The target is 2-oxoglutarate ferredoxin oxidoreductase subunit beta, from bacteria.

Target sequence: MGTAKDYSNQTTPTWCPGCGDFSVLRSLQAAAAHLDIEPHNLAVVSGIGCSGRISGYMNAYGFHSIHGRSLPVAQSIKLVNPKLTVVASGGDGDGFAIGTAHTIHAFRRNIDMTYIVMNNQIYGLTKGHTSPLSQTGFVTKSTPYGSIETPIKPGILALAAGATFVAQGFSAYQDQLVDIIIKAIQHKGFSFINVFSPCVTFNKTNTYQWFRDHLVNLDDEPNHAIGDFQKAMNKYIETDGLFTGILYQNTNPDYYSKLPGERGTSVVEQDLDIRHKFDELMEDFM

Starting binder sequence: GLKDILTKTELKLVYLIARVLKKYLPKKNLKQVDVFFEPTDSDDPDDDNVTLLVIDKDGNEEIFN

Folding the sequences together gives this model.
Amino acid sequence: MGTAKDYSNQTTPTWCPGCGDFSVLRSLQAAAAHLDIEPHNLAVVSGIGCSGRISGYMNAYGFHSIHGRSLPVAQSIKLVNPKLTVVASGGDGDGFAIGTAHTIHAFRRNIDMTYIVMNNQIYGLTKGHTSPLSQTGFVTKSTPYGSIETPIKPGILALAAGATFVAQGFSAYQDQLVDIIIKAIQHKGFSFINVFSPCVTFNKTNTYQWFRDHLVNLDDEPNHAIGDFQKAMNKYIETDGLFTGILYQNTNPDYYSKLPGERGTSVVEQDLDIRHKFDELMEDFM
Amino acid sequence: GLKDILTKTELKLVYLIARVLKKYLPKKNLKQVDVFFEPTDSDDPDDDNVTLLVIDKDGNEEIFN
């Protein structure tokens, strides 16, 4: 039986004091401990930004990718070795600005991995610039009169792209966030978790108290049905995307069950001595 | 096969990650992999050059490309 400490390493996180990303890190560690996932069976993929550094702070296989590419890397890890638990993380700019195309493909491919977006509504370490998730009118150095763009609605985008697990968390509701991550890892498909992670340094509008005042906890909503696509879409609209909990989950077949060829058998699982088959696959491609 | 589903960049990732995991997972000696993407002459993001920098638990480095 493991504890969250088993997933810590010697590297001290360099986030600003009070950053919600500390809670996201601790929640992932607690979820992995609850699921008894050995550190050598866990792969964590992060981008290069401040929000993306989770892979560097965990005792697990750390993969560190350029901004916007963490999902292709995570996908490749899972395709190579489906016995690994794969978690990708990044900031909202990583997933919904530079990486939007990869994010949409990840939603529709439904590979068994978990994607956690640390949504602080600021372009991470870009000195307080707006992100695609910033609310209209949000004032920054680059938008001194307020943002004029309509924010992306990540849960609507995920549902429209065919995601099979869509949830939101709040870094201050750590017990609920741990439960969501556990269920996302147990989900047999691609799991998307948008986590409100306040950036107390750069976002003076969307504070912890602001979120407490506006978030609807779906666990307290008696009419919410996670398996109903239409109701999930309506709930997102009703709450204006300001909710915590699992919005939607279904059990569409995962990527491996849809893969043509040798049914249900991974490339790596079949033969540790099949390196020549990998080389032949790559040569046929090229 | 995978050629019909994945981009060239994605196939390069699968190949390189397979090589890394095959070498390092049995030893439980993998600490971190840094992944780099660089444009080819085509400047097509679906056909980037991919390089992996592997760092083991002792701090030794190895490049895969």
């Amino acid at each position: 039986m493991g504890t969250a400490k088993d997933y810590s390493n010697q590297t001290t996180p360099t986030w600003c004091p009070g950053c919600g990303d500390f809670s996201v890190l601790r929640s992932l560690q607690a979820a992995a401990a609850h699921l008894d996932i050995e550190p050598h069976n866990l792969a964590v993929v992060s981008g290069i930004g401040c929000s993306g550094r989770i892979s560097g702070y965990m005792n697990a296989y750390g993969f560190h990718s350029i901004h916007g590419r963490s999902l292709p890397v995570a996908q490749s890890i899972k395709l190579v070795n489906p016995k690994l638990t794969v978690v990708a993380s990044g900031g909202d700019g990583d997933g919904f600005a530079i990486g939007t195309a990869h994010t949409i493909h990840a939603f529709r491919r439904n590979i068994d991995m978990t994607y956690i977006v640390m949504n602080n509504q600021i372009y991470g370490l870009t000195k307080g610039h707006t992100s695609p998730l910033s609310q209209t009118g949000f004032v920054t150095k680059s938008t001194p009169y307020g943002s004029i763009e309509t924010p992306i609605k990540p849960g609507i985008l995920a549902l429209a792209a065919g995601a099979t697990f869509v949830a939101q968390g709040f870094s201050a509701y750590q017990d609920q966030l741990v439960d969501i991550i556990i269920k996302a890892i147990q989900h047999k498909g691609f799991s998307f978790i948008n986590v409100f992670s306040p950036c107390v340094t750069f976002n003076k509008t969307n504070t912890y108290q602001w979120f407490r005042d506006h978030l609807v906890n779906l666990d307290d909503e008696p009419n919410h049905a996670i398996g109903d696509f239409q109701k999930a879409m309506n709930k997102y609209i009703e709450t204006d995307g300001l909710f915590t909990g699992i919005l939607y989950q279904n059990t569409n077949p995962d990527y491996y069950s849809k893969l043509p060829g040798e049914r249900g058998t991974s490339v790596v699982e079949q033969d540790l001595d099949i390196r020549h088959k990998f080389d032949e696959l790559m040569e046929d491609f090229m | 096969g995978l050629k019909d589903i994945l981009t060239k960049t994605e196939l390069k990732l699968v190949y390189l990650i397979a090589r890394v995991l095959k070498k390092y997972l049995p030893k439980k000696n993998l600490k971190q992999v840094d992944v780099f993407f660089e444009p080819t002459d085509s400047d097509d993001p679906d056909d980037d050059n991919v390089t992996l920098l592997v760092i083991d638990k002792d701090g030794n480095e190895e490049i895969f490309n």

All structures and binding effects here are computed, not measured.

Binder helix residue L21 rests against target V80. Would an L21F candidate be expected to outcompete its parent, the starting design? Plausibly it would, and it becomes the new parent. The ring reaches target F63, I77, V80, N81, L84 and V268, so it probably fills a largely hydrophobic pocket more fully.

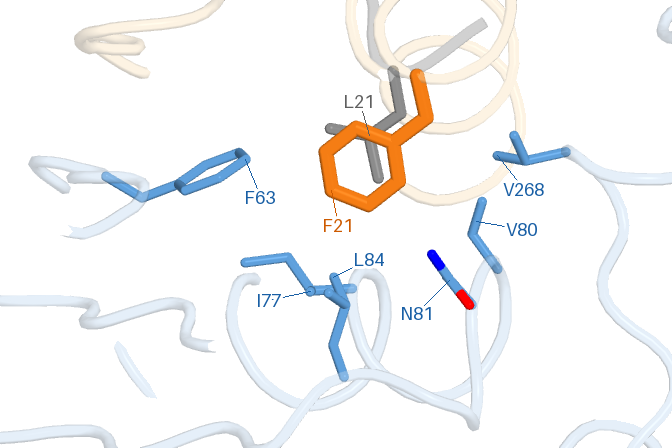
L21F beside target F63, I77, V80 and L84, with the old side chain gray, the new one orange and target residues blue. The close-ups each come from a single predicted structure, whose polar contacts are dashed; the text counts only contacts that most of the models share.

F21 occupies that pocket, while binder V33 touches target F63 and forms backbone hydrogen bonds with target G62 and H64. Could F21Y/V33S give a tighter hold? No, the predicted hold is far looser. Y21 keeps only I77, V80 and L84, and S33 loses F63 and the H64 bond. Adding hydroxyls to a greasy interface may be costly, though either mutation could be responsible.

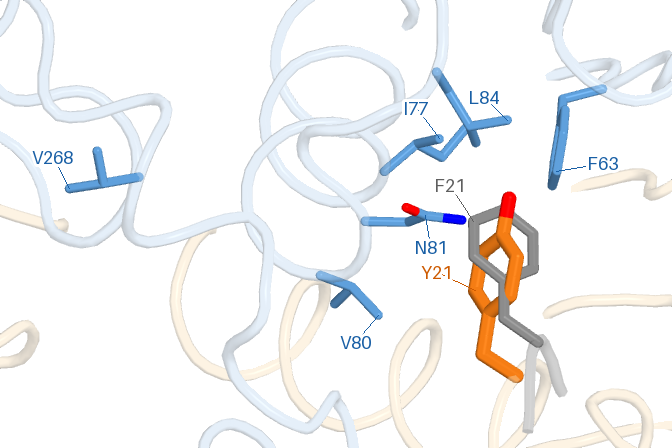
F21Y with target F63, I77, V80 and L84.

Binder Y15 lies against target R275 and F278, hydrogen-bonding to the arginine, and binder D48 forms a salt bridge with target R69. Does Y15W/D48E raise binding? It doesn't; predicted binding is about flat, and the parent stays. W15 trades R275 for target M282, perhaps an even exchange, while E48 preserves the bridge.

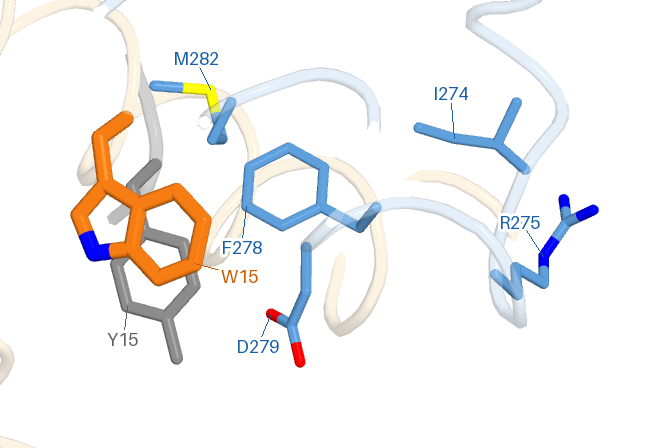
Y15W with target R275, F278 and M282.

Binder helix residue E10 forms a salt bridge with target R109. Gain, loss or no change from E10Y? A predicted loss. Tyrosine touches target P72 but gives up the charge pair, which its ring apparently cannot make up for.

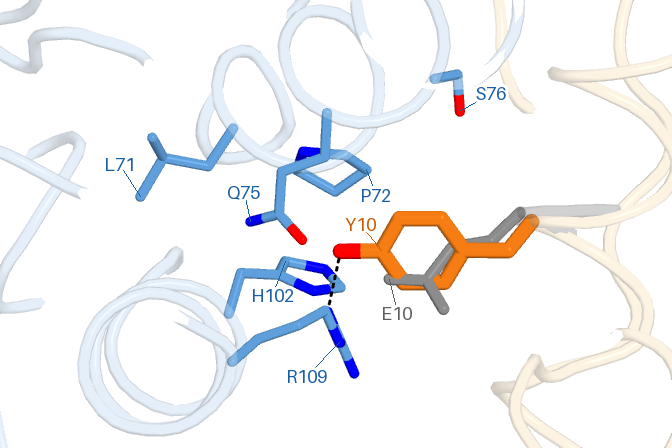
E10Y with target P72 and R109.

Binder strand residue D34 only grazes target H64, as loop residue P45 does target R69. Is the effect of D34W/P45E on affinity positive, negative or null? Positive in the prediction, so both mutations carry forward. W34 lays its broad ring against target I48 and H64, while E45 finds no lasting partner. That points to tryptophan, although it is not tested alone.

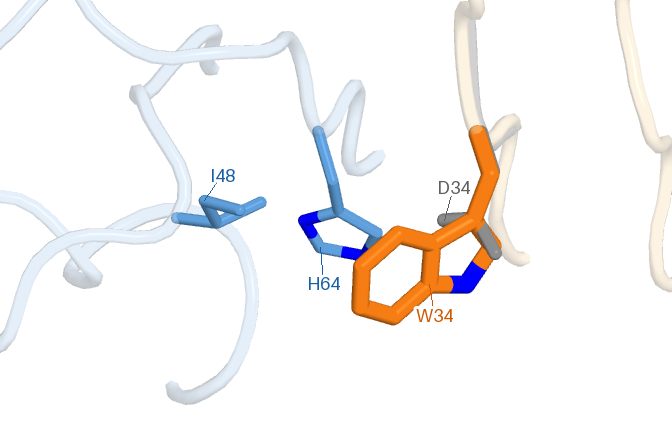
D34W with target I48 and H64.

Binder L13 touches target P72 and V73, K28 meets target H40, Q32 hydrogen-bonds to target H64, and W34 covers I48 and H64. Would L13T/K28N/Q32E/W34D outcompete the parent? No, it is predicted to lose. E32 keeps its bond, but T13 shifts to target S76, N28 only brushes the target, and D34 loses I48. Reduced hydrophobic contact is a plausible cause.

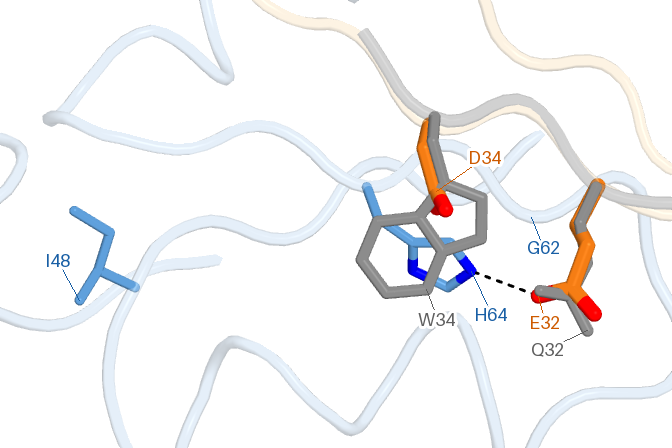
Q32E and W34D with target I48, G62 and H64.

Binder D48 still pairs with target R69. Could D48E alone tighten the hold? No, the modelled hold stays similar, and the parent is kept. E48 maintains the salt bridge and binder E45 now joins in, with no evident benefit. Either acid's length seems to suit this flexible arginine.

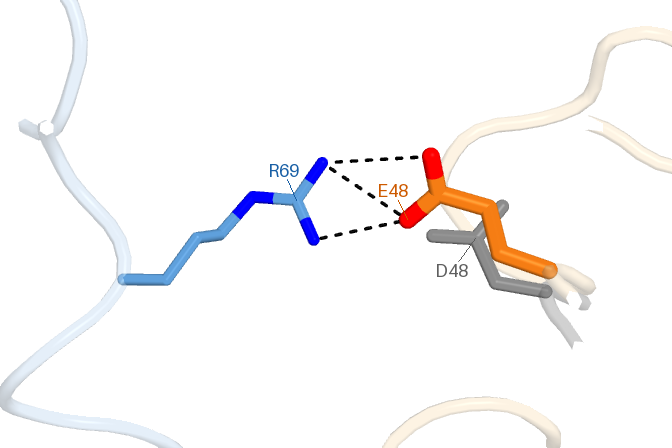
D48E with target R69.

Binder L30 leans on target Y61 from the loop just before the binder's strand. Does L30I raise binding? It doesn't; it lowers predicted binding. I30 still touches Y61, but the backbone bond from binder K31 to target G62 disappears. Branching close to the backbone may disturb the start of the strand pairing.

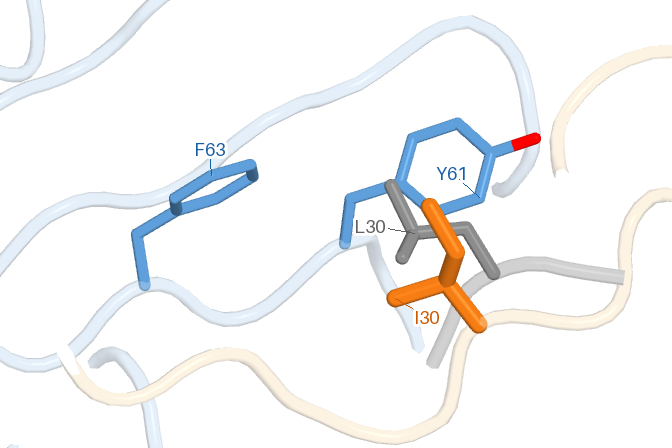
L30I with target Y61 and F63.

Binder L2 skims target L259 and L281, K22 has no stable partner, V33 pairs with the target strand, and F37 touches target I66, R69 and V73. Gain, loss or no change from L2M/K22Y/V33L/F37Y? A large predicted loss. M2 reaches target P260 and F285, Y22 reaches target I274, and L33 keeps valine's contacts, but Y37 retains only R69. Its hydroxyl may fit poorly there, though the other mutations could contribute.

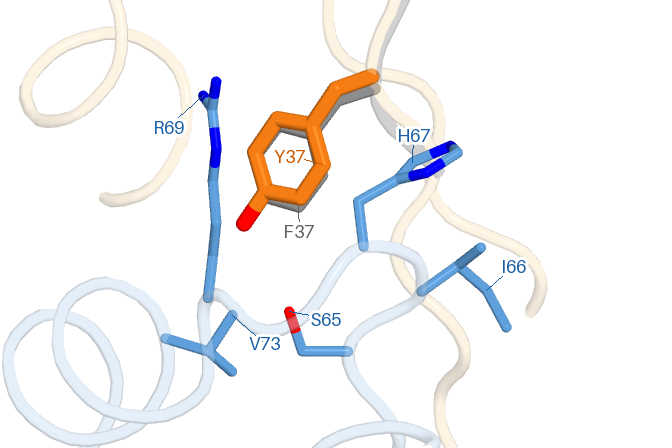
F37Y with target I66, R69 and V73.

Binder A18 sits against target V80 and F278, K22 is free, L30 touches target Y61, and D48 pairs with target R69. Is the effect of A18P/K22R/L30M/D48N on affinity positive, negative or null? Negative, as modelled. P18 keeps alanine's partners, R22 meets F278, and M30 spreads across target P39, H40 and N59 to Y61, but neutral N48 loses the salt bridge. That loss, or proline straining the helix, could outweigh the added contact.

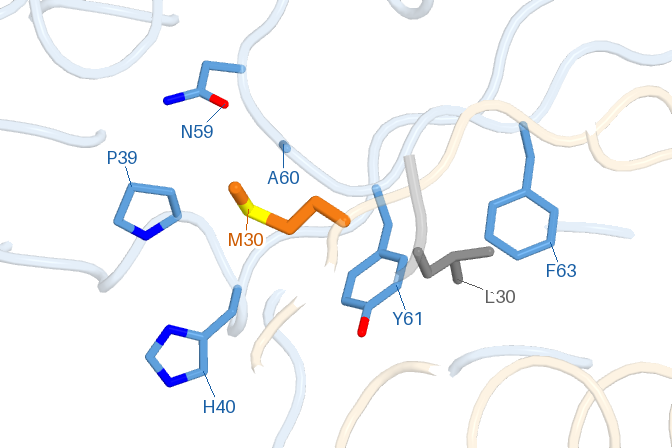
L30M with target P39, H40, N59, A60 and Y61.

Binder K28 touches target H40, while V35 meets target V73 and bonds to the target H64 backbone. Would K28R/V35I outcompete the parent? Plausibly not; they look evenly matched in the prediction, so the parent stands. R28 adds a hydrogen bond to H40 and I35 reaches target F63. These conservative mutations seem tolerated, but extra contacts need not bring a gain.

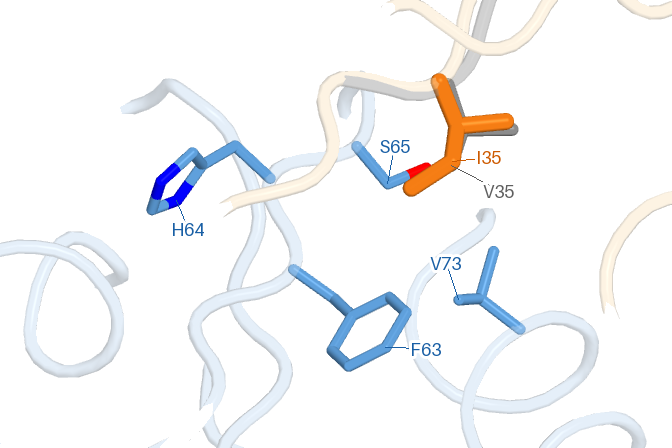
V35I with target F63, H64 and V73.

Binder L13 covers target P72 and V73, and K31 bonds to target G62 through its backbone. Could L13Q/K31R give a tighter hold? No, the computed hold is looser. R31 keeps the backbone bond, while Q13 stays near P72 but exchanges V73 for a hydrogen bond to target S76. As with threonine, a polar group probably serves this patch less well than leucine.

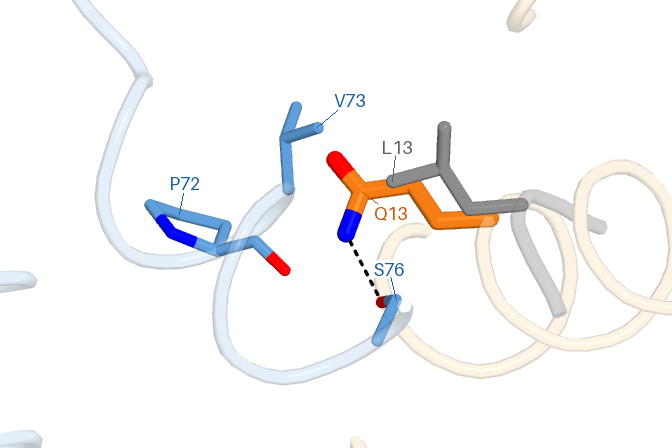
L13Q with target P72, V73 and S76.

Binder L13 again covers that patch, and F21 sits among target F63, I77, V80, N81 and L84. Does L13H/F21Y raise binding? It doesn't; predicted binding falls sharply. The binder shifts and H13 hardly meets the target. Y21 hydrogen-bonds to N81 but leaves F63, I77 and L84. Both positions seem to prefer nonpolar side chains, although their separate effects are unknown.

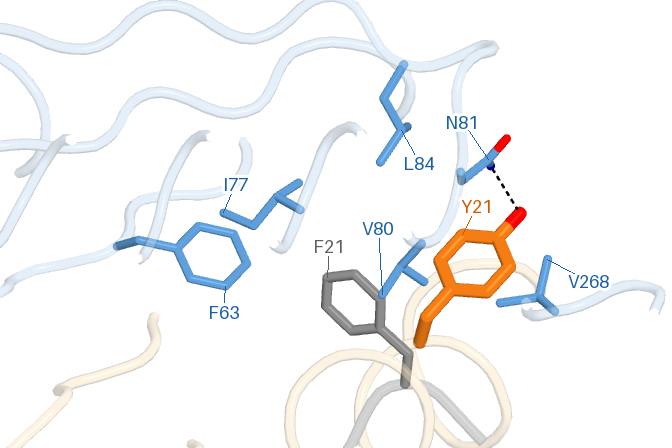
F21Y with target F63, I77, N81 and L84.

Binder helix residue L25 rests on target Y61, and loop residue D46 brushes target R69 and H102. Gain, loss or no change from L25F/D46Q? A computed loss. F25 adds target L84, Q46 has no lasting contact, and binder Q32 lies less closely against target H64. Removing an acid near R69 might matter, but the contacts give no clear explanation.

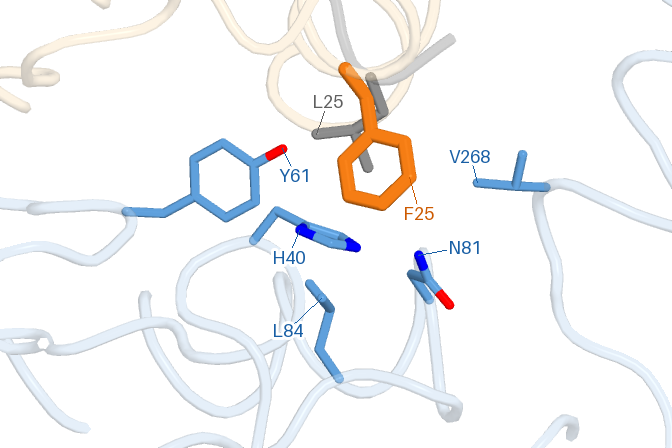
L25F with target Y61 and L84.

Binder K3 grazes target M286, L25 touches target Y61, K31 bonds to the target G62 backbone, and D48 pairs with target R69. Is the effect of K3S/L25E/K31V/D48E on affinity positive, negative or null? Positive by prediction, making this candidate the parent. S3 makes no stable contact, E25 hydrogen-bonds to target N81, and V31 and E48 preserve the old bonds. The binder shifts, with F21 gaining Y61 while leaving target V80 and N81. The new bond or valine's preference for strands may help; D48E alone made little difference earlier.

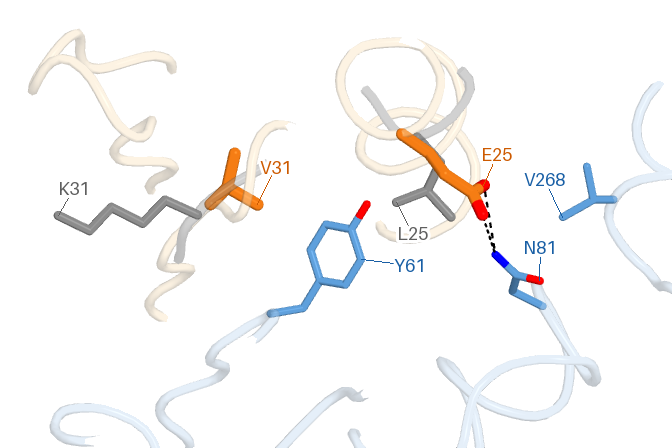
K31V and L25E with target Y61, N81 and V268.

Binder F21 now touches target Y61, F63, I77 and L84, and E25 bonds to target N81. Would F21L/E25Q outcompete the parent? Plausibly not; the prediction has them about level, and the parent remains. L21 touches only target V80, but Q25 keeps the N81 bond and picks up Y61 and L84. It may compensate for the smaller leucine, suggesting that the ring's value depends on its neighbours.

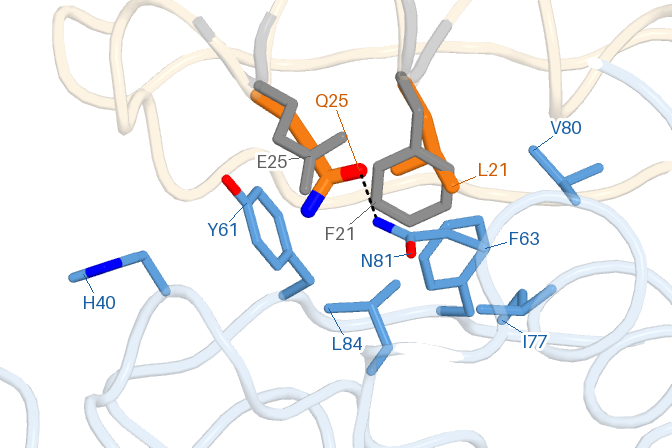
F21L and E25Q with target Y61, F63, V80, N81 and L84.

The best design carries K3S/L21F/L25E/K31V/D34W/P45E/D48E. It is predicted to bind far better than the start, with a confidently modelled interface.

Final binder sequence: GLSDILTKTELKLVYLIARVFKKYEPKKNLVQVWVFFEPTDSDDEDDENVTLLVIDKDGNEEIFN

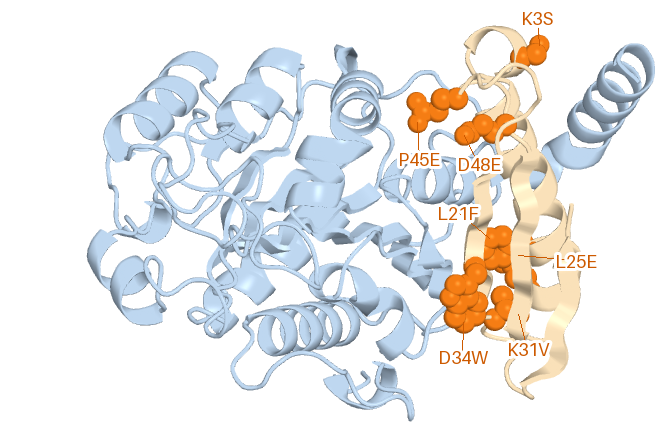
The final complex, with the target pale blue, the binder pale orange and the mutated side chains as orange spheres.

The predictions favor a binder helix with a hydrophobic face along target P72 to V80, using L13, V14, I17 and A18. Phenylalanine suits binder position 21, near target F63, I77 and L84, although leucine serves when paired with Q25. At 25, glutamate or glutamine can hydrogen-bond to target N81.

They also favor a binder strand whose backbone at 31, 33 and 35 pairs with target G62 and H64, with leucine leading in at 30, valine at 33, valine or isoleucine at 35, and probably tryptophan at 34. Acids belong opposite the target's arginines: binder E10 at R109, and aspartate or glutamate at 48 facing R69, where E45 also settles.

The clearest things to avoid are E10Y and L30I, each predicted to weaken binding on its own. Polar residues at 13, tyrosine at 21 or 37, serine or leucine at 33, proline at 18 and a neutral residue at 48 are also suspect, though they appear only in candidates with several mutations.